User: The target is a minor tail protein, and the sequence shown may be one domain of it.
Target sequence: MADIVFPGVTAGGPIGQDYLPANYDLVLYKGDFFSMTITLKDAAQAPIDLTGYTAQCSIRPTVGSTEAYNATLTITPALGTVDVLFPSSVTATLTAGDYVWDFQLTQADGNVRTYFTGDVKVYGEVTTP
Starting binder: SERYYYIDGNYLIEVEDDGKKITITIYEGFLDNLKKVPKDLKKRVYKYFKKYKIKYKGEEIKL
The structures are modelled, and each effect is worked out by comparing how a structure prediction model scores the interfaces; nothing here is measured.
The first variant pairs E28N with N33F. What do those binder residues do beforehand, and what happens?

Advisor: Both sit in the loop after the binder's third strand. Glu28 forms backbone hydrogen bonds with the target's Lys41 and Ala43 and lies against its Ile48, while Asn33 rests on Ala43. The double variant is predicted to bind worse than the parent, here the starting design, so the parent stays. The model gives no reliable placement for the new side chains. One possible factor is that Asn28 lacks glutamate's negative charge close to the target's Lys41 and Arg113.

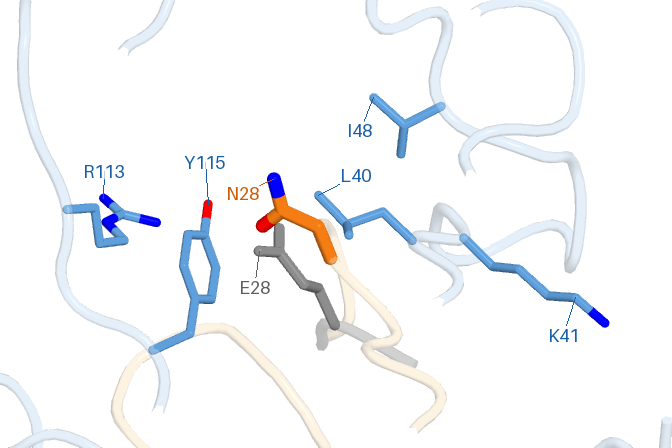
E28N in close-up, with the old side chain gray, the new one orange and the target's residues, including Lys41, Ile48 and Arg113, blue. These views use one predicted model apiece and draw its polar contacts as dashes; the discussion ignores those that don't recur across predictions.

User: Next, Y11M and V15W, both on the second strand?

Advisor: Tyr11 hydrogen-bonds to the target's Arg113 and lies against it; Val15 rests on the target's Tyr24. Together, these substitutions are predicted to weaken binding greatly, and the parent is kept. No trustworthy pose emerges, so the new contacts can't be read. Methionine cannot replace tyrosine's hydroxyl group, which may contribute, but the much bulkier Trp15 could matter as well.

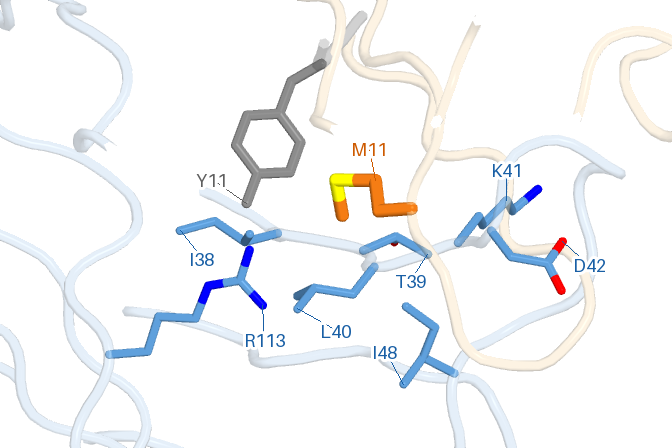
Y11M laid onto the earlier design's pose, near the target's Lys41, Ile48 and Arg113.

User: What about G9K in the loop between the first two strands, together with I24L on the third strand?

Advisor: Gly9 only grazes the target's Thr10. Ile24 is more deeply engaged: it sits against the target's Tyr24, Ile38 and Phe116, and its backbone pairs with Thr37 and Thr39. This variant is predicted to bind far better, and it becomes the new parent.

Leu24 keeps all of Ile24's contacts. Lys9 adds a backbone hydrogen bond with the target's Gly12, contact with Leu20, and a side-chain hydrogen bond to the backbone of Pro21. The binder also shifts, and Tyr11 now bonds to the backbone of the target's Asp18 and Leu20. The new contacts around Lys9 probably help, but the pair doesn't isolate either substitution.

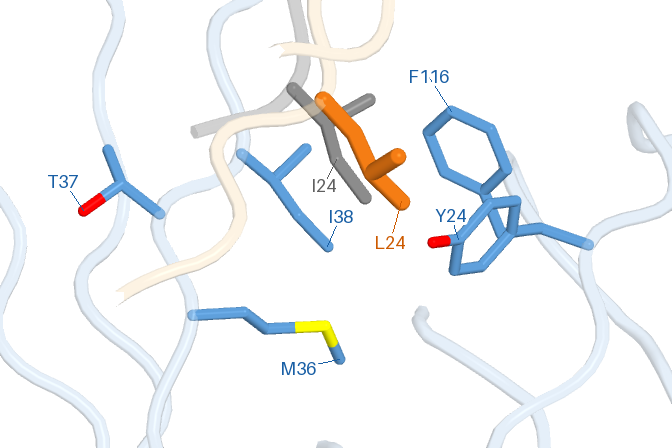
I24L beside the target's Tyr24, Ile38 and Phe116.

User: From that parent, I26E and Y27W, further along the same strand?

Advisor: Ile26 pairs through its backbone with the target's Thr39 and Lys41, and its side chain lies against Leu40 and Phe116. Tyr27 covers the target's Lys41 and Gln45. The variant is predicted to bind far worse, so the parent remains. Glu26 and Trp27 hold those same local contacts, but the pose moves and Lys21 loses its salt bridge with the target's Asp83. A likely strain is glutamate's charge against greasy Leu40 and Phe116.

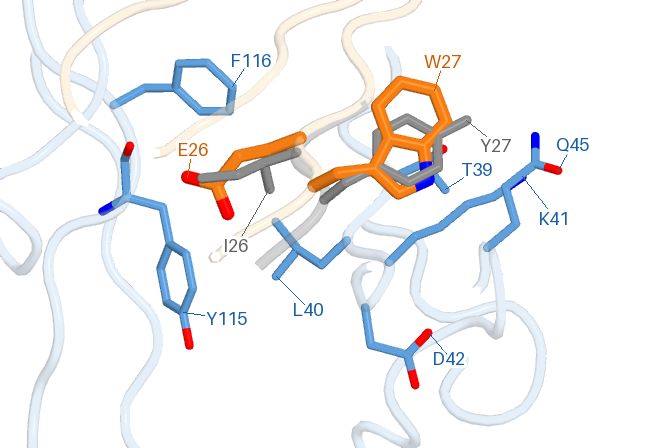
I26E and Y27W near the target's Leu40, Lys41, Gln45 and Phe116.

User: And L24E with K53R?

Advisor: Leu24 occupies the greasy patch formed by the target's Tyr24, Ile38 and Phe116. Lys53, in a loop, only skims Phe6, Pro7 and Gly8. Binding is predicted to weaken greatly, and the parent stands. The model settles on no dependable pose. A charged glutamate among those hydrophobic residues is the likelier problem, since K53R keeps the positive charge, though the pair cannot prove it.

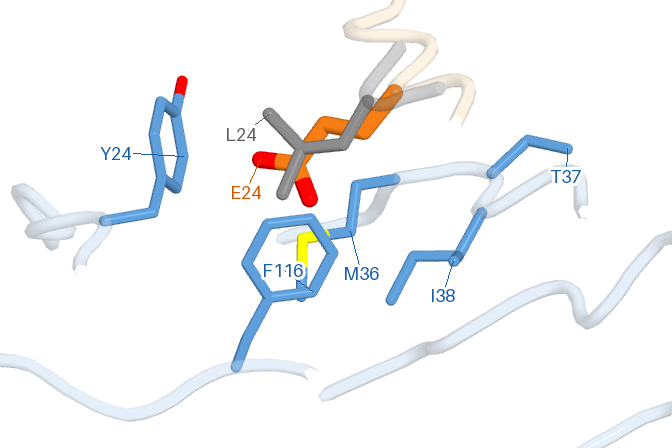
L24E at the target's Tyr24, Ile38 and Phe116.

User: Now E28D and E59K, both in loops?

Advisor: In this parent, Glu28 has its backbone bonds with the target's Lys41 and Ala43, plus a salt bridge with Arg113. Glu59 has no lasting contact with the target. This variant is predicted to bind better, and it becomes the parent. Asp28 preserves both the backbone bonds and the salt bridge, and Lys59 still touches nothing consistently. Elsewhere, Val37 regains the target's Ala43 while Asn10 leaves Asp18. These contacts don't clearly explain the gain.

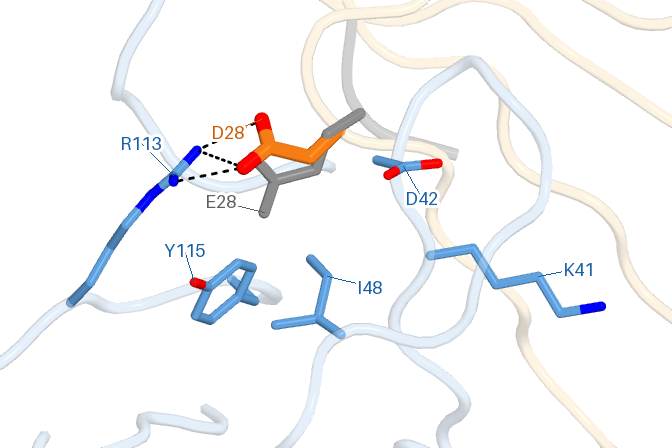
E28D near the target's Lys41, Ile48 and Arg113.

User: Does R3S, on the first strand, do anything alongside D32E in a loop?

Advisor: Arg3 makes no lasting contact, while Asp32 sits uncomfortably near the target's Asp18, negative facing negative. The pair is predicted to weaken binding, so the parent is unchanged. Glu32 gains a hydrogen bond to the target's Tyr19 but stays close to Asp18. That unrelieved repulsion may offset the new bond, although the contacts don't account for the loss.

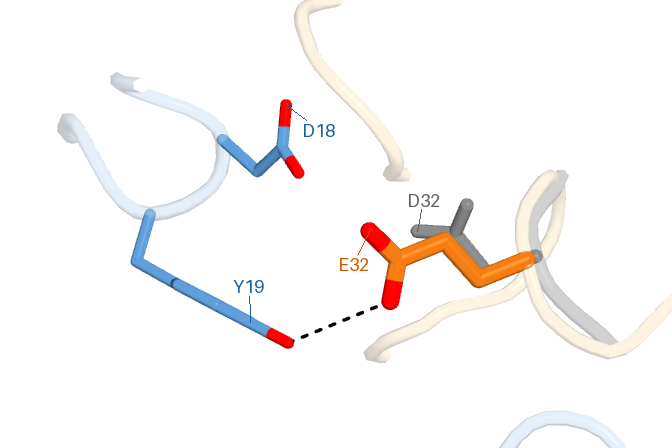
D32E beside the target's Asp18 and Tyr19.

User: Then P38A and K51P, one on either side of the helix?

Advisor: Pro38 rests on the target's Ala44 and Gln45; Lys51 has no settled partner. The variant is predicted to bind far worse, and the parent is retained. Ala38 no longer reaches the target, Pro51 finds no contact, and the pose shifts. Val37, Leu41 and Lys57 all lose their partners, although Tyr56 and Leu31 pick up others. Alanine's smaller side chain may leave a gap, but proline at position 51 could also disturb the fold.

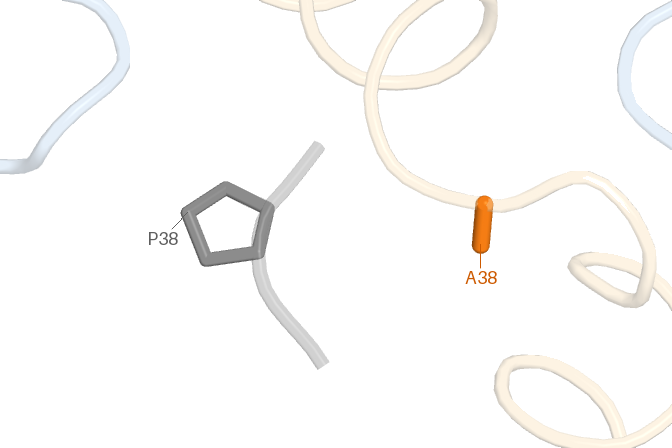
P38A, with the old binder laid onto the new pose; no target residue is close enough to be drawn.

User: How about K51R with Y52H, just after the helix?

Advisor: Lys51 is again without a partner, while Tyr52 lies against the target's Phe6 and Pro7. The variant is predicted to bind worse and isn't carried forward. His52 loses both contacts, Arg51 gains none, and Lys57 gives up its salt bridge with the target's Asp18 as the pose shifts. Histidine's smaller, more polar ring is plausibly a poorer match for that hydrophobic pair.

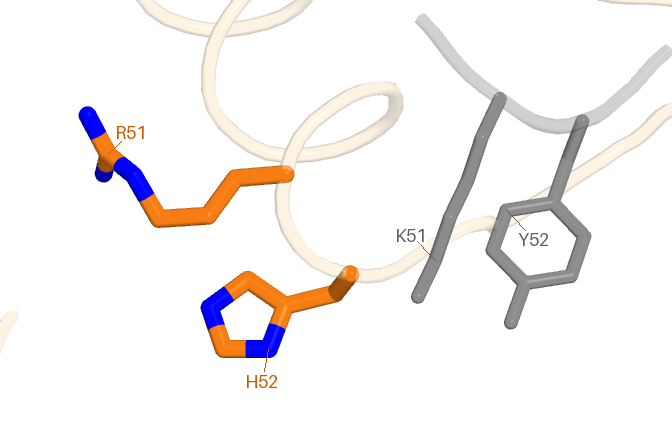
Y52H and K51R, with the old binder laid onto the new pose; no target residue is close enough to be drawn.

User: I13L on the second strand, plus Y27E on the third?

Advisor: Ile13 sits against the target's Ala22 and Phe116, and Tyr27 against Lys41 and Gln45. This pair is predicted to weaken binding greatly, leaving the parent in place. No pose is reliable enough to show what replaces those contacts. Glu27 gives up an aromatic surface, which may hurt despite the nearby lysine, but I13L cannot be cleared of blame.

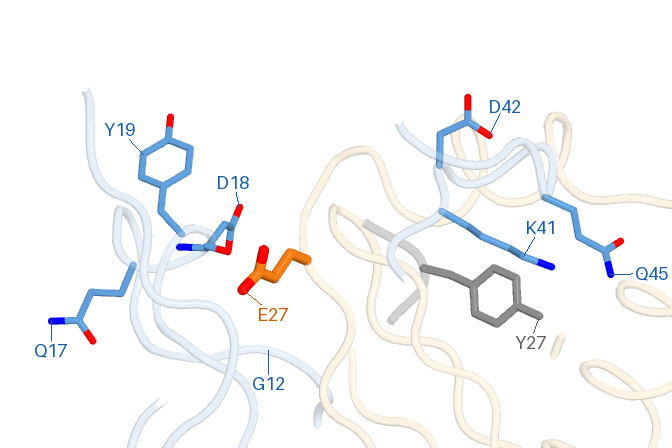
Y27E laid onto the earlier design's pose, near the target's Lys41, Asp42 and Gln45.

User: What if two aspartates grow longer, D8E and D28E?

Advisor: Asp8, on the first strand, touches the target's Ala22, and its side chain hydrogen-bonds to the backbone of Asn23. Asp28 has its backbone bonds with Lys41 and Ala43 and its salt bridge with Arg113. The variant is predicted to bind far worse, so the parent holds.

Both glutamates keep those interactions, and Glu28 even adds Ile48. However, Lys9 loses its bond to the backbone of Pro21, and Tyr11 leaves Ala22. The longer acids may fit less well, but these contacts only partly explain so large a drop.

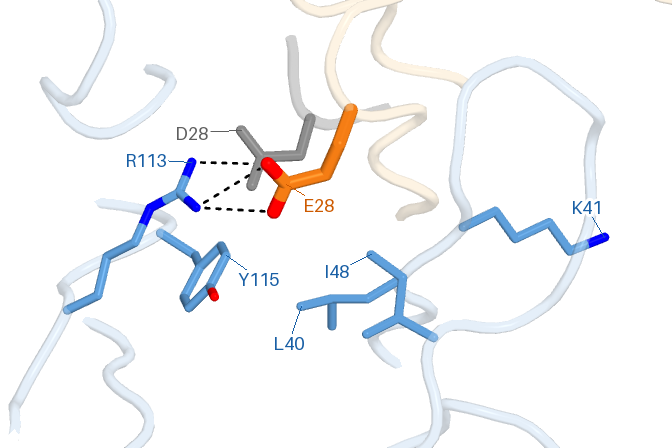
D28E near the target's Lys41, Ile48 and Arg113.

User: And Y6L with L24Y?

Advisor: Tyr6, on the first strand, hydrogen-bonds through its side chain to the backbone of the target's Asn23. Leu24 fills the patch at Tyr24, Ile38 and Phe116. Binding is predicted to weaken greatly, and the parent stays. No convincing pose is found. Leu6 cannot make tyrosine's side-chain hydrogen bond, while Tyr24 puts a larger, more polar side chain into the greasy patch; either could contribute.

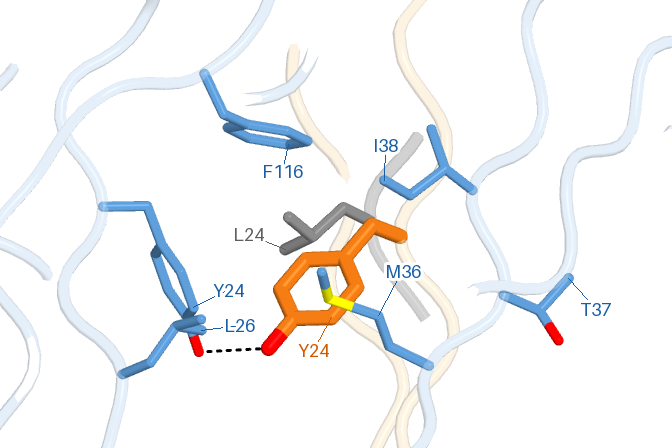
L24Y beside the target's Tyr24, Ile38 and Phe116.

User: Is Y6F gentler, paired with P38R?

Advisor: The same Tyr6 bond to Asn23 is at stake, along with Pro38's contacts with the target's Ala44 and Gln45. The variant is predicted to bind worse, so it is set aside. Phe6 now leans on the target's Tyr24 but loses the hydrogen bond, as expected without a hydroxyl group. Arg38 keeps Gln45 but not Ala44, and neighbouring Val37 loses Ala43. Either site may be responsible.

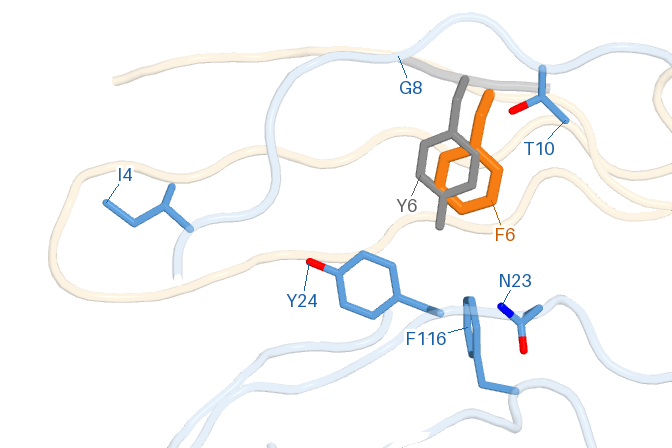
Y6F near the target's Asn23, Tyr24 and Phe116.

User: D8E returns, this time with K21N on the third strand?

Advisor: Asp8 has its contacts with the target's Ala22 and Asn23. Lys21 hydrogen-bonds to Thr37, lies against it, and forms a salt bridge with Asp83. Together, the substitutions are predicted to weaken binding greatly; the parent survives. Glu8 keeps only Ala22, Asn21 reaches nothing consistently, and the pose shifts. Neutral asparagine cannot replace lysine's salt bridge, a likely part of the loss.

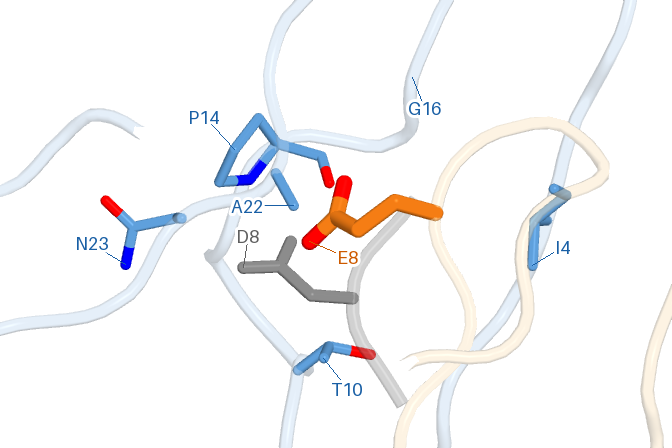
D8E near the target's Ala22 and Asn23.

User: K9F and K55L, both in loops?

Advisor: Lys9 has its backbone bond with the target's Gly12, its side-chain bond to the backbone of Pro21, and contact with Leu20. Lys55 shares a backbone hydrogen bond with Ala11. The variant is predicted to bind worse, and the parent is kept. Phe9 retains only Leu20. Leu55 loses Ala11 and settles against Val5 instead. Phenylalanine's side chain cannot hydrogen-bond as lysine's does, which may explain part of the decline.

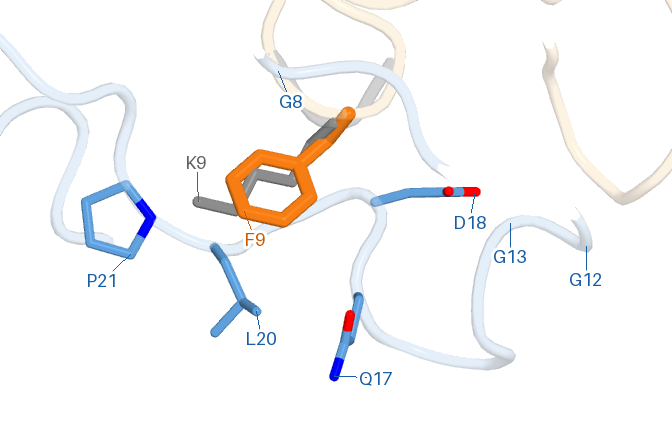
K9F near the target's Gly12, Leu20 and Pro21.

User: What about L24I with D28E, which restores the starting residues at both positions?

Advisor: Leu24 sits in its greasy patch, and Asp28 has its backbone bonds and salt bridge. The variant is predicted to bind far worse, so neither reversion is adopted. Ile24 loses the target's Ile38 but keeps Tyr24 and Phe116; Glu28 keeps its bonds and adds Ile48. Tyr11 also loses its bond to the backbone of Leu20. The branched isoleucine may fill the patch less well here, though the two effects remain entangled.

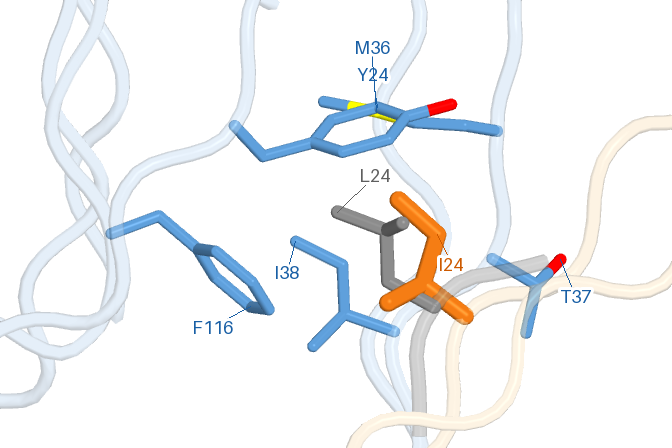
L24I beside the target's Tyr24, Ile38 and Phe116.

User: N33P and K55V?

Advisor: Asn33 hardly meets the target's Ala43, whereas Lys55 has its backbone bond with Ala11. This pair is predicted to weaken binding greatly, and the parent remains. Neither new residue holds a lasting contact, and Val37 loses Ala43. Since Lys55 bonds through its backbone, the loss suggests a local shift in the loop, not simply a missing side-chain group. Proline's rigidity at position 33 may add to it.

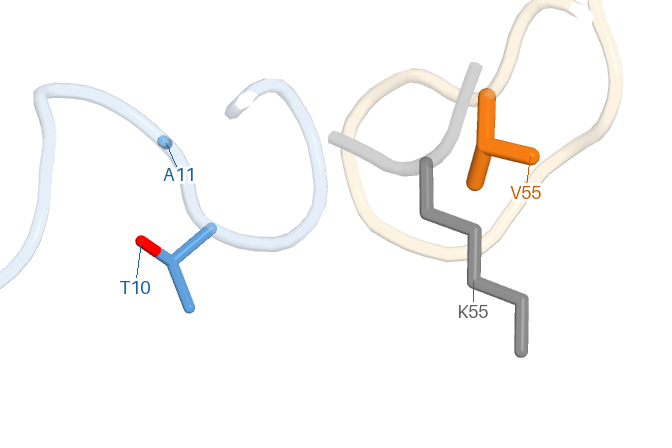
K55V near the target's Thr10 and Ala11.

User: Y4F and D8S, both on the first strand?

Advisor: Tyr4 lies loosely near the target's Ala2, Ile4 and Tyr24; Asp8 touches Ala22 and bonds to the backbone of Asn23. The variant is predicted to bind far worse, so the parent stands. Ser8 actually keeps both of Asp8's contacts, while Phe4 holds none. The pose shifts, costing Tyr11's bond to Leu20 and Lys57's salt bridge with Asp18. Those distant losses may matter, but the local contacts don't explain the size of the drop.

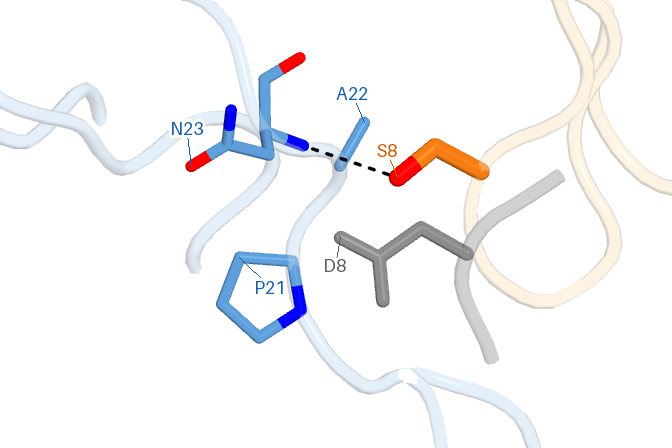
D8S near the target's Pro21, Ala22 and Asn23.

User: And K21V with I26V, on the third strand?

Advisor: Lys21 again offers its bond to Thr37 and salt bridge with Asp83. Ile26 has its backbone pairing and lies against the target's Leu40, Tyr115 and Phe116. The variant is predicted to weaken binding greatly and is not carried forward. Val21 only brushes the strand around Thr37, and Val26 loses Tyr115. Valine cannot form lysine's salt bridge, and it is smaller than isoleucine, so both changes plausibly hurt.

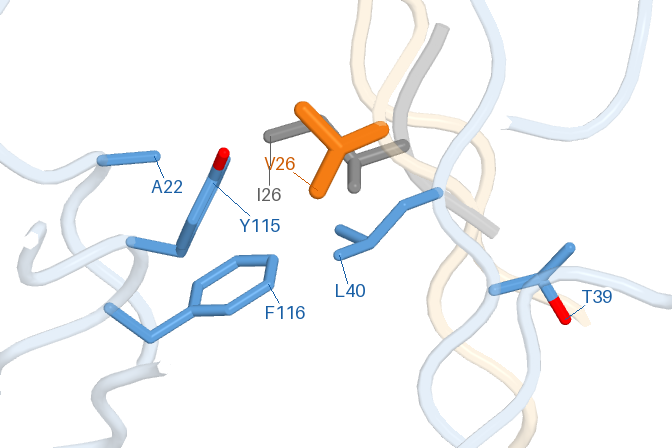
I26V near the target's Leu40, Tyr115 and Phe116.

User: Which design is best overall, then?

Advisor: It is the parent carrying G9K, I24L, E28D and E59K, predicted to bind far better than the starting design.
Final binder: SERYYYIDKNYLIEVEDDGKKITLTIYDGFLDNLKKVPKDLKKRVYKYFKKYKIKYKGKEIKL

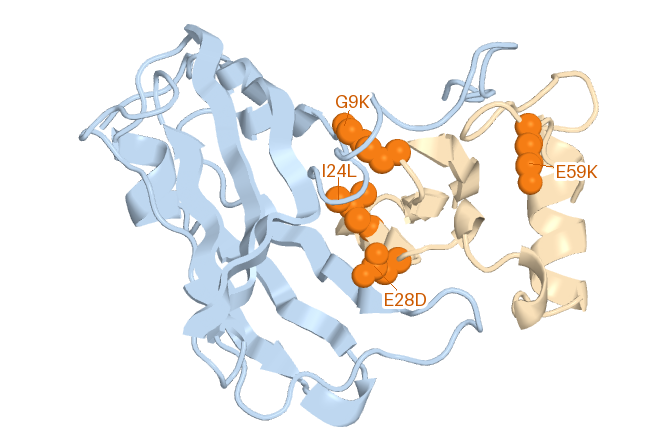
The whole final complex, with the target pale blue, the binder pale orange and the side chains that differ from the start shown as orange spheres.

User: So what does this target want from a binder?

Advisor: The predictions favor a third strand that pairs along the target's Thr37 to Lys41. On it, position 24 wants a hydrophobic side chain, with leucine favored, against Tyr24, Ile38 and Phe116; position 26 suits isoleucine. Glutamate at either looks unwise, as does trimming 26 to valine. Position 21 favors lysine, which can reach Thr37 and Asp83.

Around that core, Tyr6 and Tyr11 combine aromatic surface with hydrogen bonding, while Tyr27 and Tyr52 offer aromatic contact. Lys9 reaches the loop at Gly12, Leu20 and Pro21. Aspartate is favored at 8 and 28, even though longer glutamate can preserve many of the same contacts. Pro38 supports the edge near Ala44 and Gln45, and the loop at Lys55 should keep its backbone bond with Ala11.

Avoid placing charge in the greasy patch, removing lysine's charge near Asp83, or adding negative charge near Asp18. Because every variant changes two residues, these are preferences, not isolated effects, and whether any of these designs really binds is unknown.